# Antibody edits against a copper amine oxidase-like N-terminal domain

The target is the copper amine oxidase-like N-terminal domain-containing protein from Fervidicola ferrireducens.

Target sequence: MGSQSARVKGKNITLPVSPMIVNKRAMIPVRLAGEALGLDVKWDSKNRMLAVSRESVSAVLKLNSPFMVKSPGGWVDLGVGPALKGGILFVPANFFKEMGFNVRWDSKLKTIEIF

Starting antibody Fv, numbered sequentially along each chain: VH: QVQLQQSDAELVKPGASVKISCKASGYYFRYLHLHWVKQKPEQGLEWIGYIKQFIDKIKYNEKFKGKATLTADKSSSTAYMQLNSLTSEDSAVYFCKMAGGDYWGQGTTLTVSS VL: DIVMTQSQKFMSTSLGNRVSVTCKASQNLNKNLAWFQQKPGQSPKTLIYSASTRSSGVPDRFTGSGSGTDFTLTINNVQSEDLAEYFCQQYYKSPVTFGGGTKLEIK

Structure prediction before any mutation:
Amino acid sequence: MGSQSARVKGKNITLPVSPMIVNKRAMIPVRLAGEALGLDVKWDSKNRMLAVSRESVSAVLKLNSPFMVKSPGGWVDLGVGPALKGGILFVPANFFKEMGFNVRWDSKLKTIEIF
Amino acid sequence: QVQLQQSDAELVKPGASVKISCKASGYYFRYLHLHWVKQKPEQGLEWIGYIKQFIDKIKYNEKFKGKATLTADKSSSTAYMQLNSLTSEDSAVYFCKMAGGDYWGQGTTLTVSS
Amino acid sequence: DIVMTQSQKFMSTSLGNRVSVTCKASQNLNKNLAWFQQKPGQSPKTLIYSASTRSSGVPDRFTGSGSGTDFTLTINNVQSEDLAEYFCQQYYKSPVTFGGGTKLEIK
């Protein structure tokens, strides 16, 4: 796969040591990208629940479940759920679209832009 | 799937305080924001703030800081809003609102009258 | 604060017609815009979120559209039960703000 990067609010983020493609979806470190975007990100390890919010938008996802419960919105099928690898929690890139960001593939730079 | 049941209407005197409750059904209460909204007939809707229990995050509309205090009890899945130093300007219908289908409570009418 | 403007306070239409309710934001919201319906004596109900996505159980005669700062709720084939007030709401930036509302009457 080669190395991949993502641009978050104009900054390059180097993905962790391996390409993160799950079910043909780019997987993004949620805390790293979230902090760059101003998201509140909390992991409930006991219940295996990821809680995220931005301004008035809030969401919860269960590890390995493709379903996101979101406000506003309700139930959203992301196609792939959060995954834990090497101690890092990943989400599919369309998660950020559901949190109100624009998500774009830049074919020239071979990067995912989130803004 | 989520239902929000608010406490009954209140009639109170100026200067008093009132505590309005909003009980949520369902597992997601502590992970999502619960919002409070004020509605007056001629002045529309105003957002008061939200509470998200899991991360102990409370955000107030600056207009309501000092007027409203948001709290919650995770064990009973109940959110509370206390309104202090009531005046006739606080007479309104107050709604709680939570995600999981964008559910709204039924509203609690507050009448502040001498 | 982001100001939400619904310039028409009242609208009147006939059964079966198409009506459009407009909402203008004082700054770009991306897609962080919702539409609510409130019937007399009832709590609001969400119709549209993310500018154009219908909430569960909402008839497809309700559609949302918009770009930049201009948003539209369109009701096709208006039914008698659509007698209500319609509000837009931005959730892009705190504080959350609402439009002033548009009351729809059915002749």

All structures here are models, and the binding outcomes drawn from them are predictions, not measurements.

## Light-chain loops and their heavy-chain neighbors

Step 1. Should light-chain N32Y+V96Y go into the affinity-maturation round?

Prediction: Optional; binding seems unaffected. Y32 keeps the hydrogen bond to target R54, while Y96 bonds to target E55 and rests against S56. Losses elsewhere, including heavy-chain K57's salt bridge to target D40, may offset this. The starting design remains the running best.

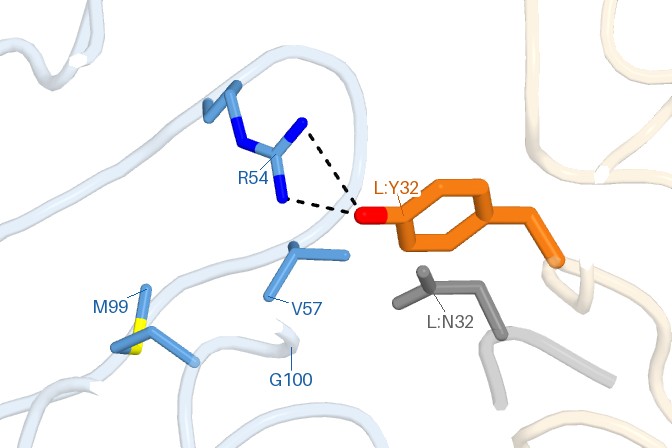
Light-chain N32Y near target R54 and V57, with the old side chain gray, the new one orange and target residues blue. In every panel, a dashed line is a polar contact in that particular model; the text counts only contacts that most of the models share.

Step 2. Should I prioritize heavy-chain K57R when choosing which binders to make?

Prediction: No particular reason; binding is about unchanged. Either positive side chain in this CDR-H2 position pairs with target D40, so arginine appears to add little. Lysine stays.

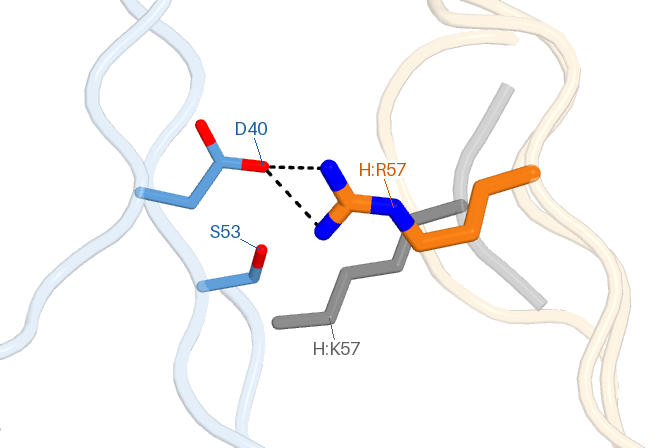
Heavy-chain K57R beside target D40 and S53.

Step 3. True or false: heavy-chain Y28F+H35W weakens binding.

Prediction: False; binding barely shifts. F28 covers target V60, V69 and W75 just as tyrosine does, and W35, like histidine, touches only target S56. Neither edit is kept.

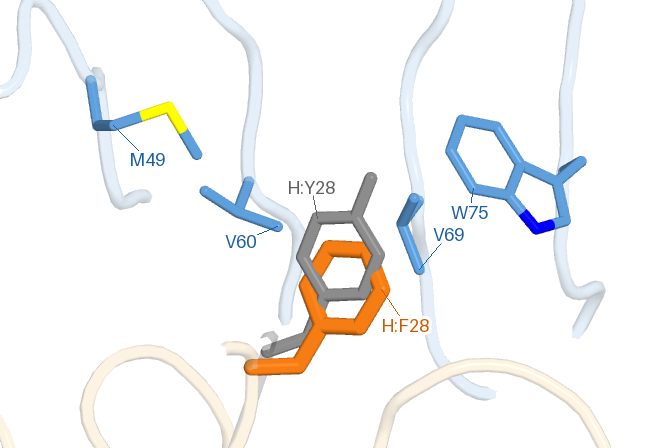
Heavy-chain Y28F with target M49, V60, V69 and W75.

Step 4. Should light-chain N32Y alone go into the affinity-maturation round?

Prediction: Yes; it seems to boost binding. The CDR-L1 tyrosine preserves the hydrogen bond to target R54 and adds nonpolar contact with V57, a plausible source of the gain. This suggests that light-chain V96Y cancels the benefit in step 1. N32Y enters the running best.

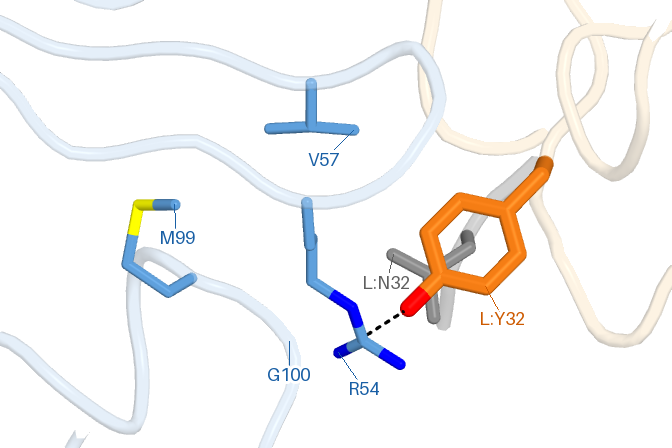
Light-chain N32Y with target R54, V57, M99 and G100.

## CDR-H1 and CDR-H2 against the target's strands

Step 5. Should I prioritize heavy-chain L32F+I55F?

Prediction: Yes; binding rises. F32 retains leucine's contacts with target S58, A59 and V60 and extends to V69 and S71. Position 55 goes from touching target K42 to spanning D40–K42 and A51–S53. Broad rings probably cover these strands better than branched side chains, though neither edit can be credited alone. Both are carried forward.

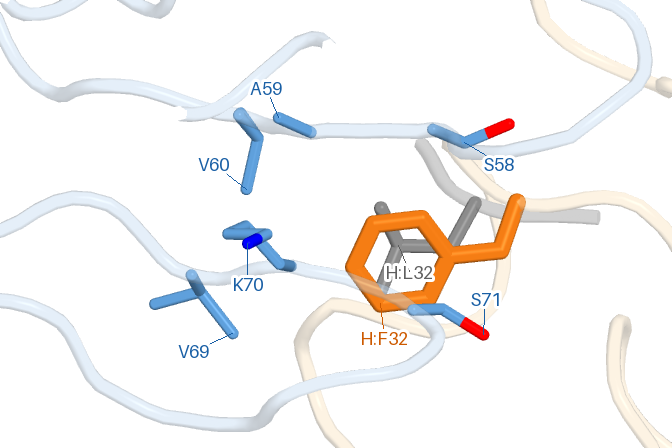
Heavy-chain L32F against target S58–V60 and V69–S71.

Step 6. True or false: heavy-chain R30K weakens binding.

Prediction: False; binding stays much the same. Arginine only grazes target N47, whereas lysine forms a salt bridge with target D44. The contacts do not explain why this brings no gain. Arginine stays.

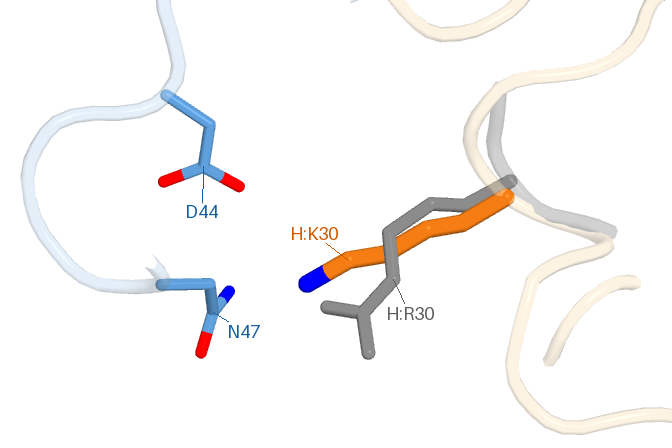
Heavy-chain R30K near target D44 and N47.

Step 7. Should heavy-chain K52R go into the affinity-maturation round?

Prediction: No; it seems to undermine binding badly. Arginine keeps lysine's hydrogen bond to target S53 but loses the salt bridge to D40. Nearby, heavy-chain Y50 and F54 lose hydrogen bonds to target E55 and K42. The bulkier tip may disturb the loop's fit despite its conserved charge. The edit is dropped.

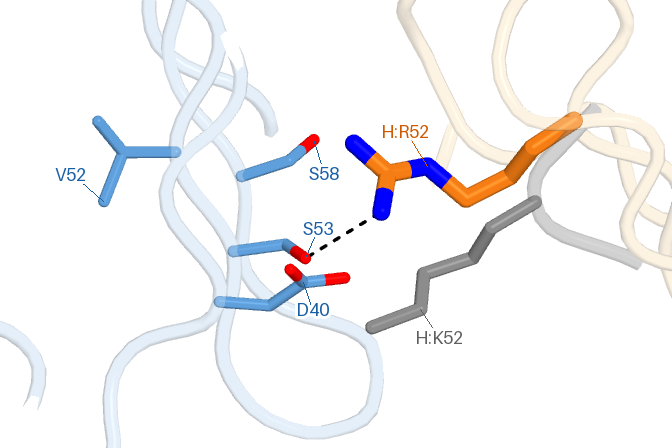
Heavy-chain K52R with target D40, V52, S53 and S58.

Step 8. Should I prioritize heavy-chain K52E+M98Y?

Prediction: No; binding falls sharply. E52 gives up lysine's bonds to target D40 and S53 and finds no stable partner. Y98, like methionine, only brushes target S71. Repulsion between E52 and target D40 is plausible, but the pair does not isolate it. Both are discarded.

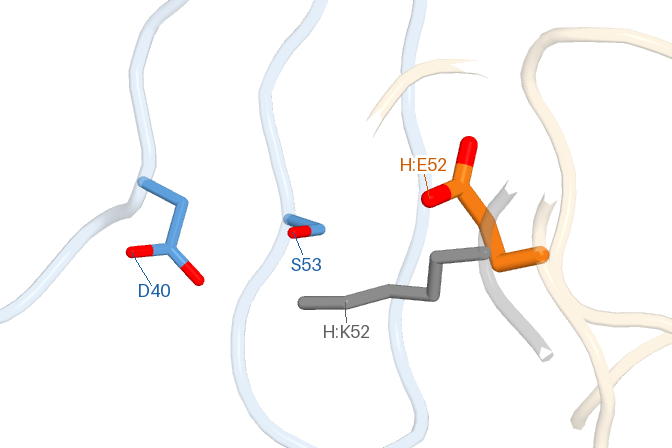
Heavy-chain K52E near target D40 and S53.

## Heavy-chain loops around the target's serines

Step 9. True or false: heavy-chain H33K weakens binding.

Prediction: False; binding strengthens. Histidine hydrogen-bonds to target S58, while lysine reaches the backbone of target R54 and E55. A long, flexible side chain ending in a positive charge probably suits the carbonyl oxygens there. H33K joins the running best.

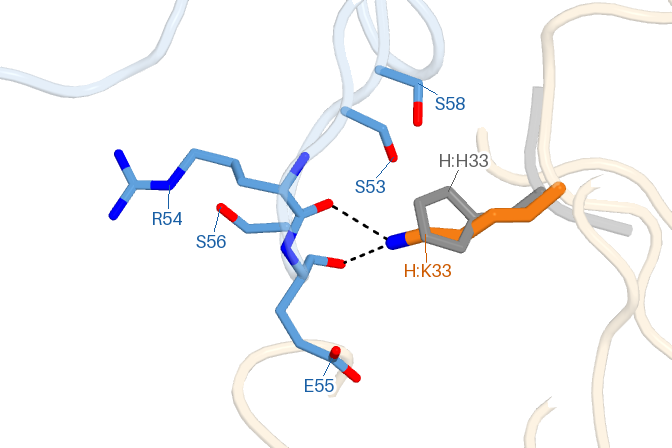
Heavy-chain H33K beside target S53–S56 and S58.

Step 10. Should heavy-chain K33Q+F55Y go into the affinity-maturation round?

Prediction: No; it seems to undermine binding. Neutral Q33 trades the backbone bonds to target R54 and E55 for contact with S56 and a bond to S58. Y55 gains a hydrogen bond to the backbone of target V52 but loses contact with V41. Removing the lysine is a likely cost given step 9, although Y55 may contribute. Neither is kept.

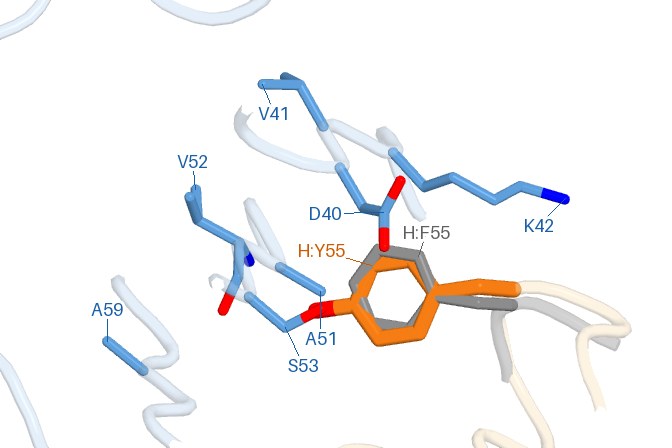
Heavy-chain F55Y against target D40–K42 and A51–S53.

Step 11. Should I prioritize heavy-chain K52I?

Prediction: No particular reason; binding is about unchanged. Isoleucine loses the bonds to target D40 and S53 and hardly reaches S53 at all. The D40 salt bridge therefore looks dispensable, so its loss alone is unlikely to explain steps 7 and 8. Lysine stays.

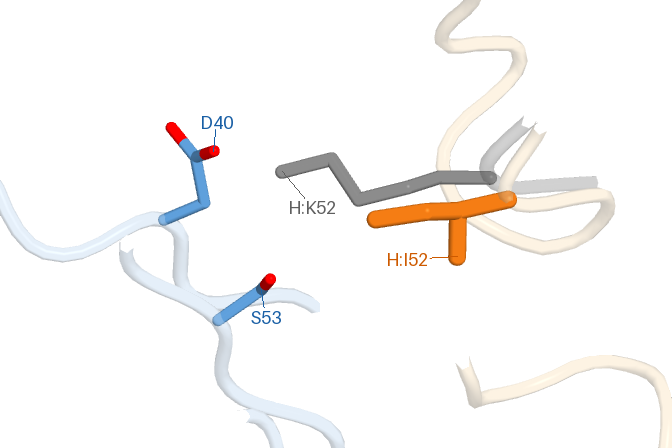
Heavy-chain K52I near target D40 and S53.

Step 12. True or false: heavy-chain A99G weakens binding.

Prediction: False; binding barely shifts. Alanine's backbone hydrogen bond to target S71 fades to a glancing contact with glycine, suggesting that this CDR-H3 bond contributes little. Alanine is retained.

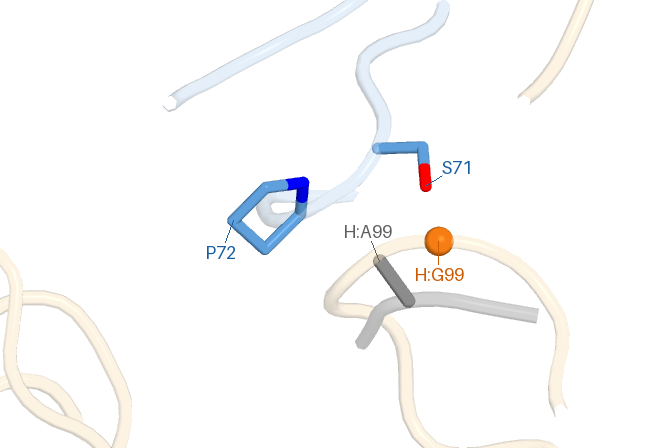
Heavy-chain A99G beside target S71 and P72.

## Where both chains meet the target

Step 13. Should heavy-chain Y31L + light-chain Y32S go into the affinity-maturation round?

Prediction: No; the pair seems to undermine binding. Heavy-chain Y31 hydrogen-bonds to target D44 and lies against M49, A51 and V60, whereas leucine keeps only V60. Light-chain Y32, by now resting on target S56, becomes a serine that scarcely reaches it. Either lost ring could matter, and both tyrosines stay.

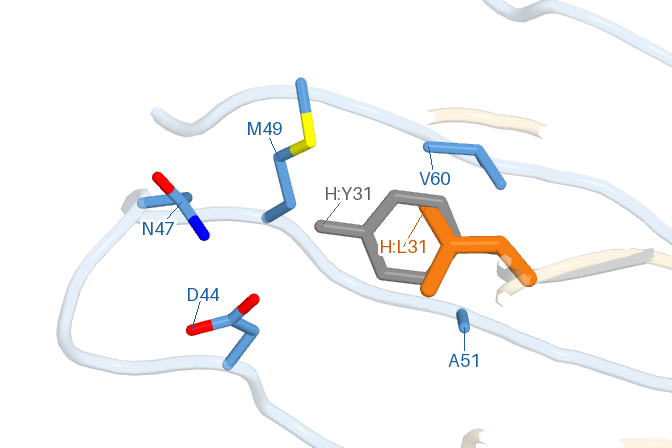
Heavy-chain Y31L with target D44, N47, M49, A51 and V60.

Step 14. Should I prioritize heavy-chain F54Y + light-chain Y92D?

Prediction: No; binding falls. Heavy-chain Y54 keeps its backbone bond to target K42 but loses contact with W43. Light-chain position 92 remains marginal, yet now places a negative charge near target E55. Poorer ring packing or repulsion could be responsible. The pair is dropped.

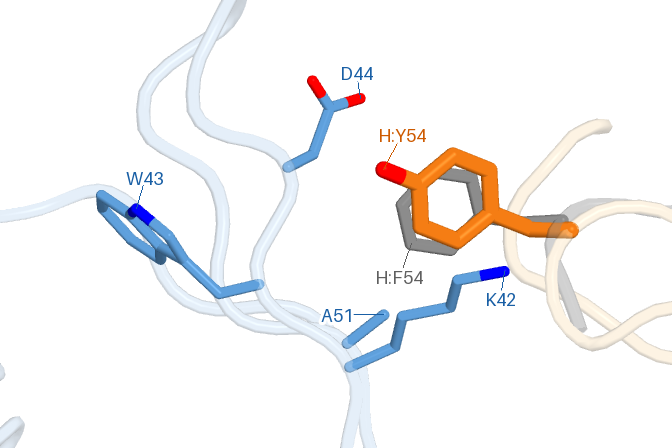
Heavy-chain F54Y against target K42, W43, D44 and A51.

Step 15. True or false: heavy-chain G100P + light-chain V96R weakens binding.

Prediction: False; binding strengthens. Heavy-chain P100 settles against target P72, which glycine only skims, and may stiffen CDR-H3. Light-chain R96 replaces a valine with no lasting contact, forming a salt bridge with target E55 and a hydrogen bond to its backbone. Their separate shares are unknown, and both enter the running best.

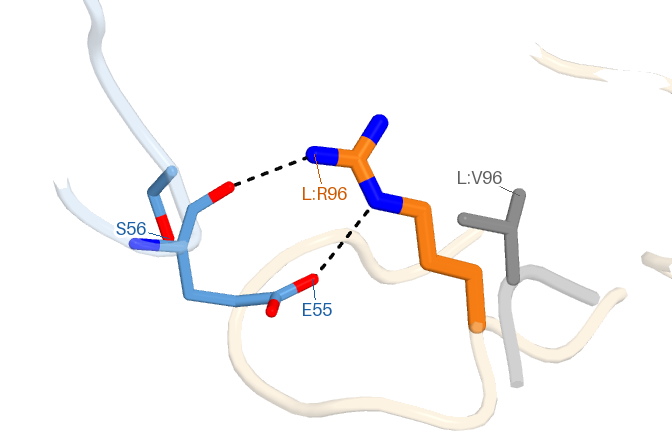
Light-chain V96R beside target E55 and S56.

Step 16. Should heavy-chain R30K + light-chain L33V go into the affinity-maturation round?

Prediction: Optional; binding seems unaffected. Heavy-chain R30 now already pairs with target D44, so lysine repeats that salt bridge. Light-chain position 33 makes no lasting target contact with either side chain. Neither edit is kept.

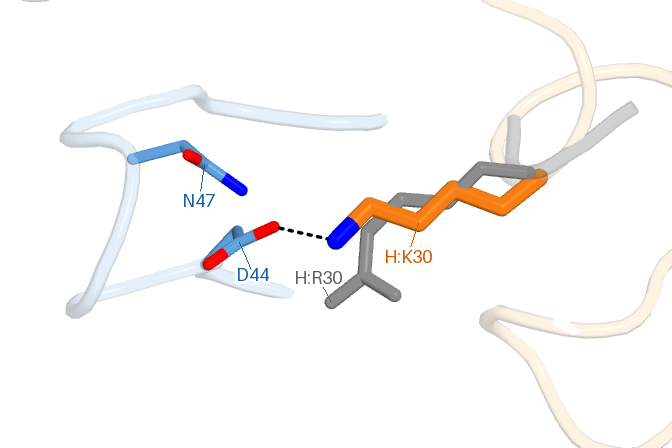
Heavy-chain R30K near target D44 and N47.

## What this target wants from a binder

The best design overall comes from step 15. It carries heavy-chain L32F+H33K+I55F+G100P and light-chain N32Y+V96R, has a confidently modeled interface, and is predicted to bind far better than the start.

Final sequence: VH: QVQLQQSDAELVKPGASVKISCKASGYYFRYFKLHWVKQKPEQGLEWIGYIKQFFDKIKYNEKFKGKATLTADKSSSTAYMQLNSLTSEDSAVYFCKMAPGDYWGQGTTLTVSS VL: DIVMTQSQKFMSTSLGNRVSVTCKASQNLNKYLAWFQQKPGQSPKTLIYSASTRSSGVPDRFTGSGSGTDFTLTINNVQSEDLAEYFCQQYYKSPRTFGGGTKLEIK

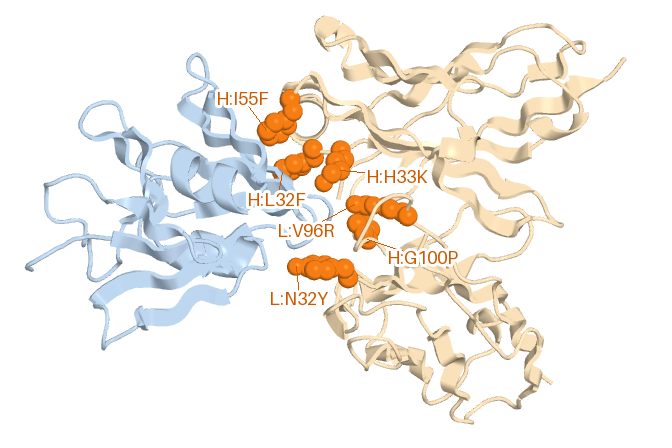
The final complex, with the target pale blue, the binder pale orange and side chains that differ from the start as orange spheres.

The predictions favor aromatic rings across the target's strands: heavy-chain Y31 at target D44, M49 and V60, heavy-chain F32 over target S58–V60 and V69, and heavy-chain F54 and F55 across target D40–D44 and A51–S53. They also favor light-chain Y32 beside target S56, and heavy-chain P100 against target P72.

Around target E55, they favor long, positive side chains: heavy-chain K33 for the backbone and light-chain R96 for both backbone and carboxylate. Of these choices, only light-chain Y32 and heavy-chain K33 show gains as single edits; the rest draw support from paired edits and contacts.

Heavy-chain positions 30 and 57 accept lysine or arginine near the target's aspartates. Heavy-chain position 52 tolerates lysine or isoleucine, but the predictions argue strongly against arginine. With less certainty about the individual edit, they also discourage acidic residues near target D40 or E55 and shrinking the tyrosines at heavy-chain 31 and light-chain 32.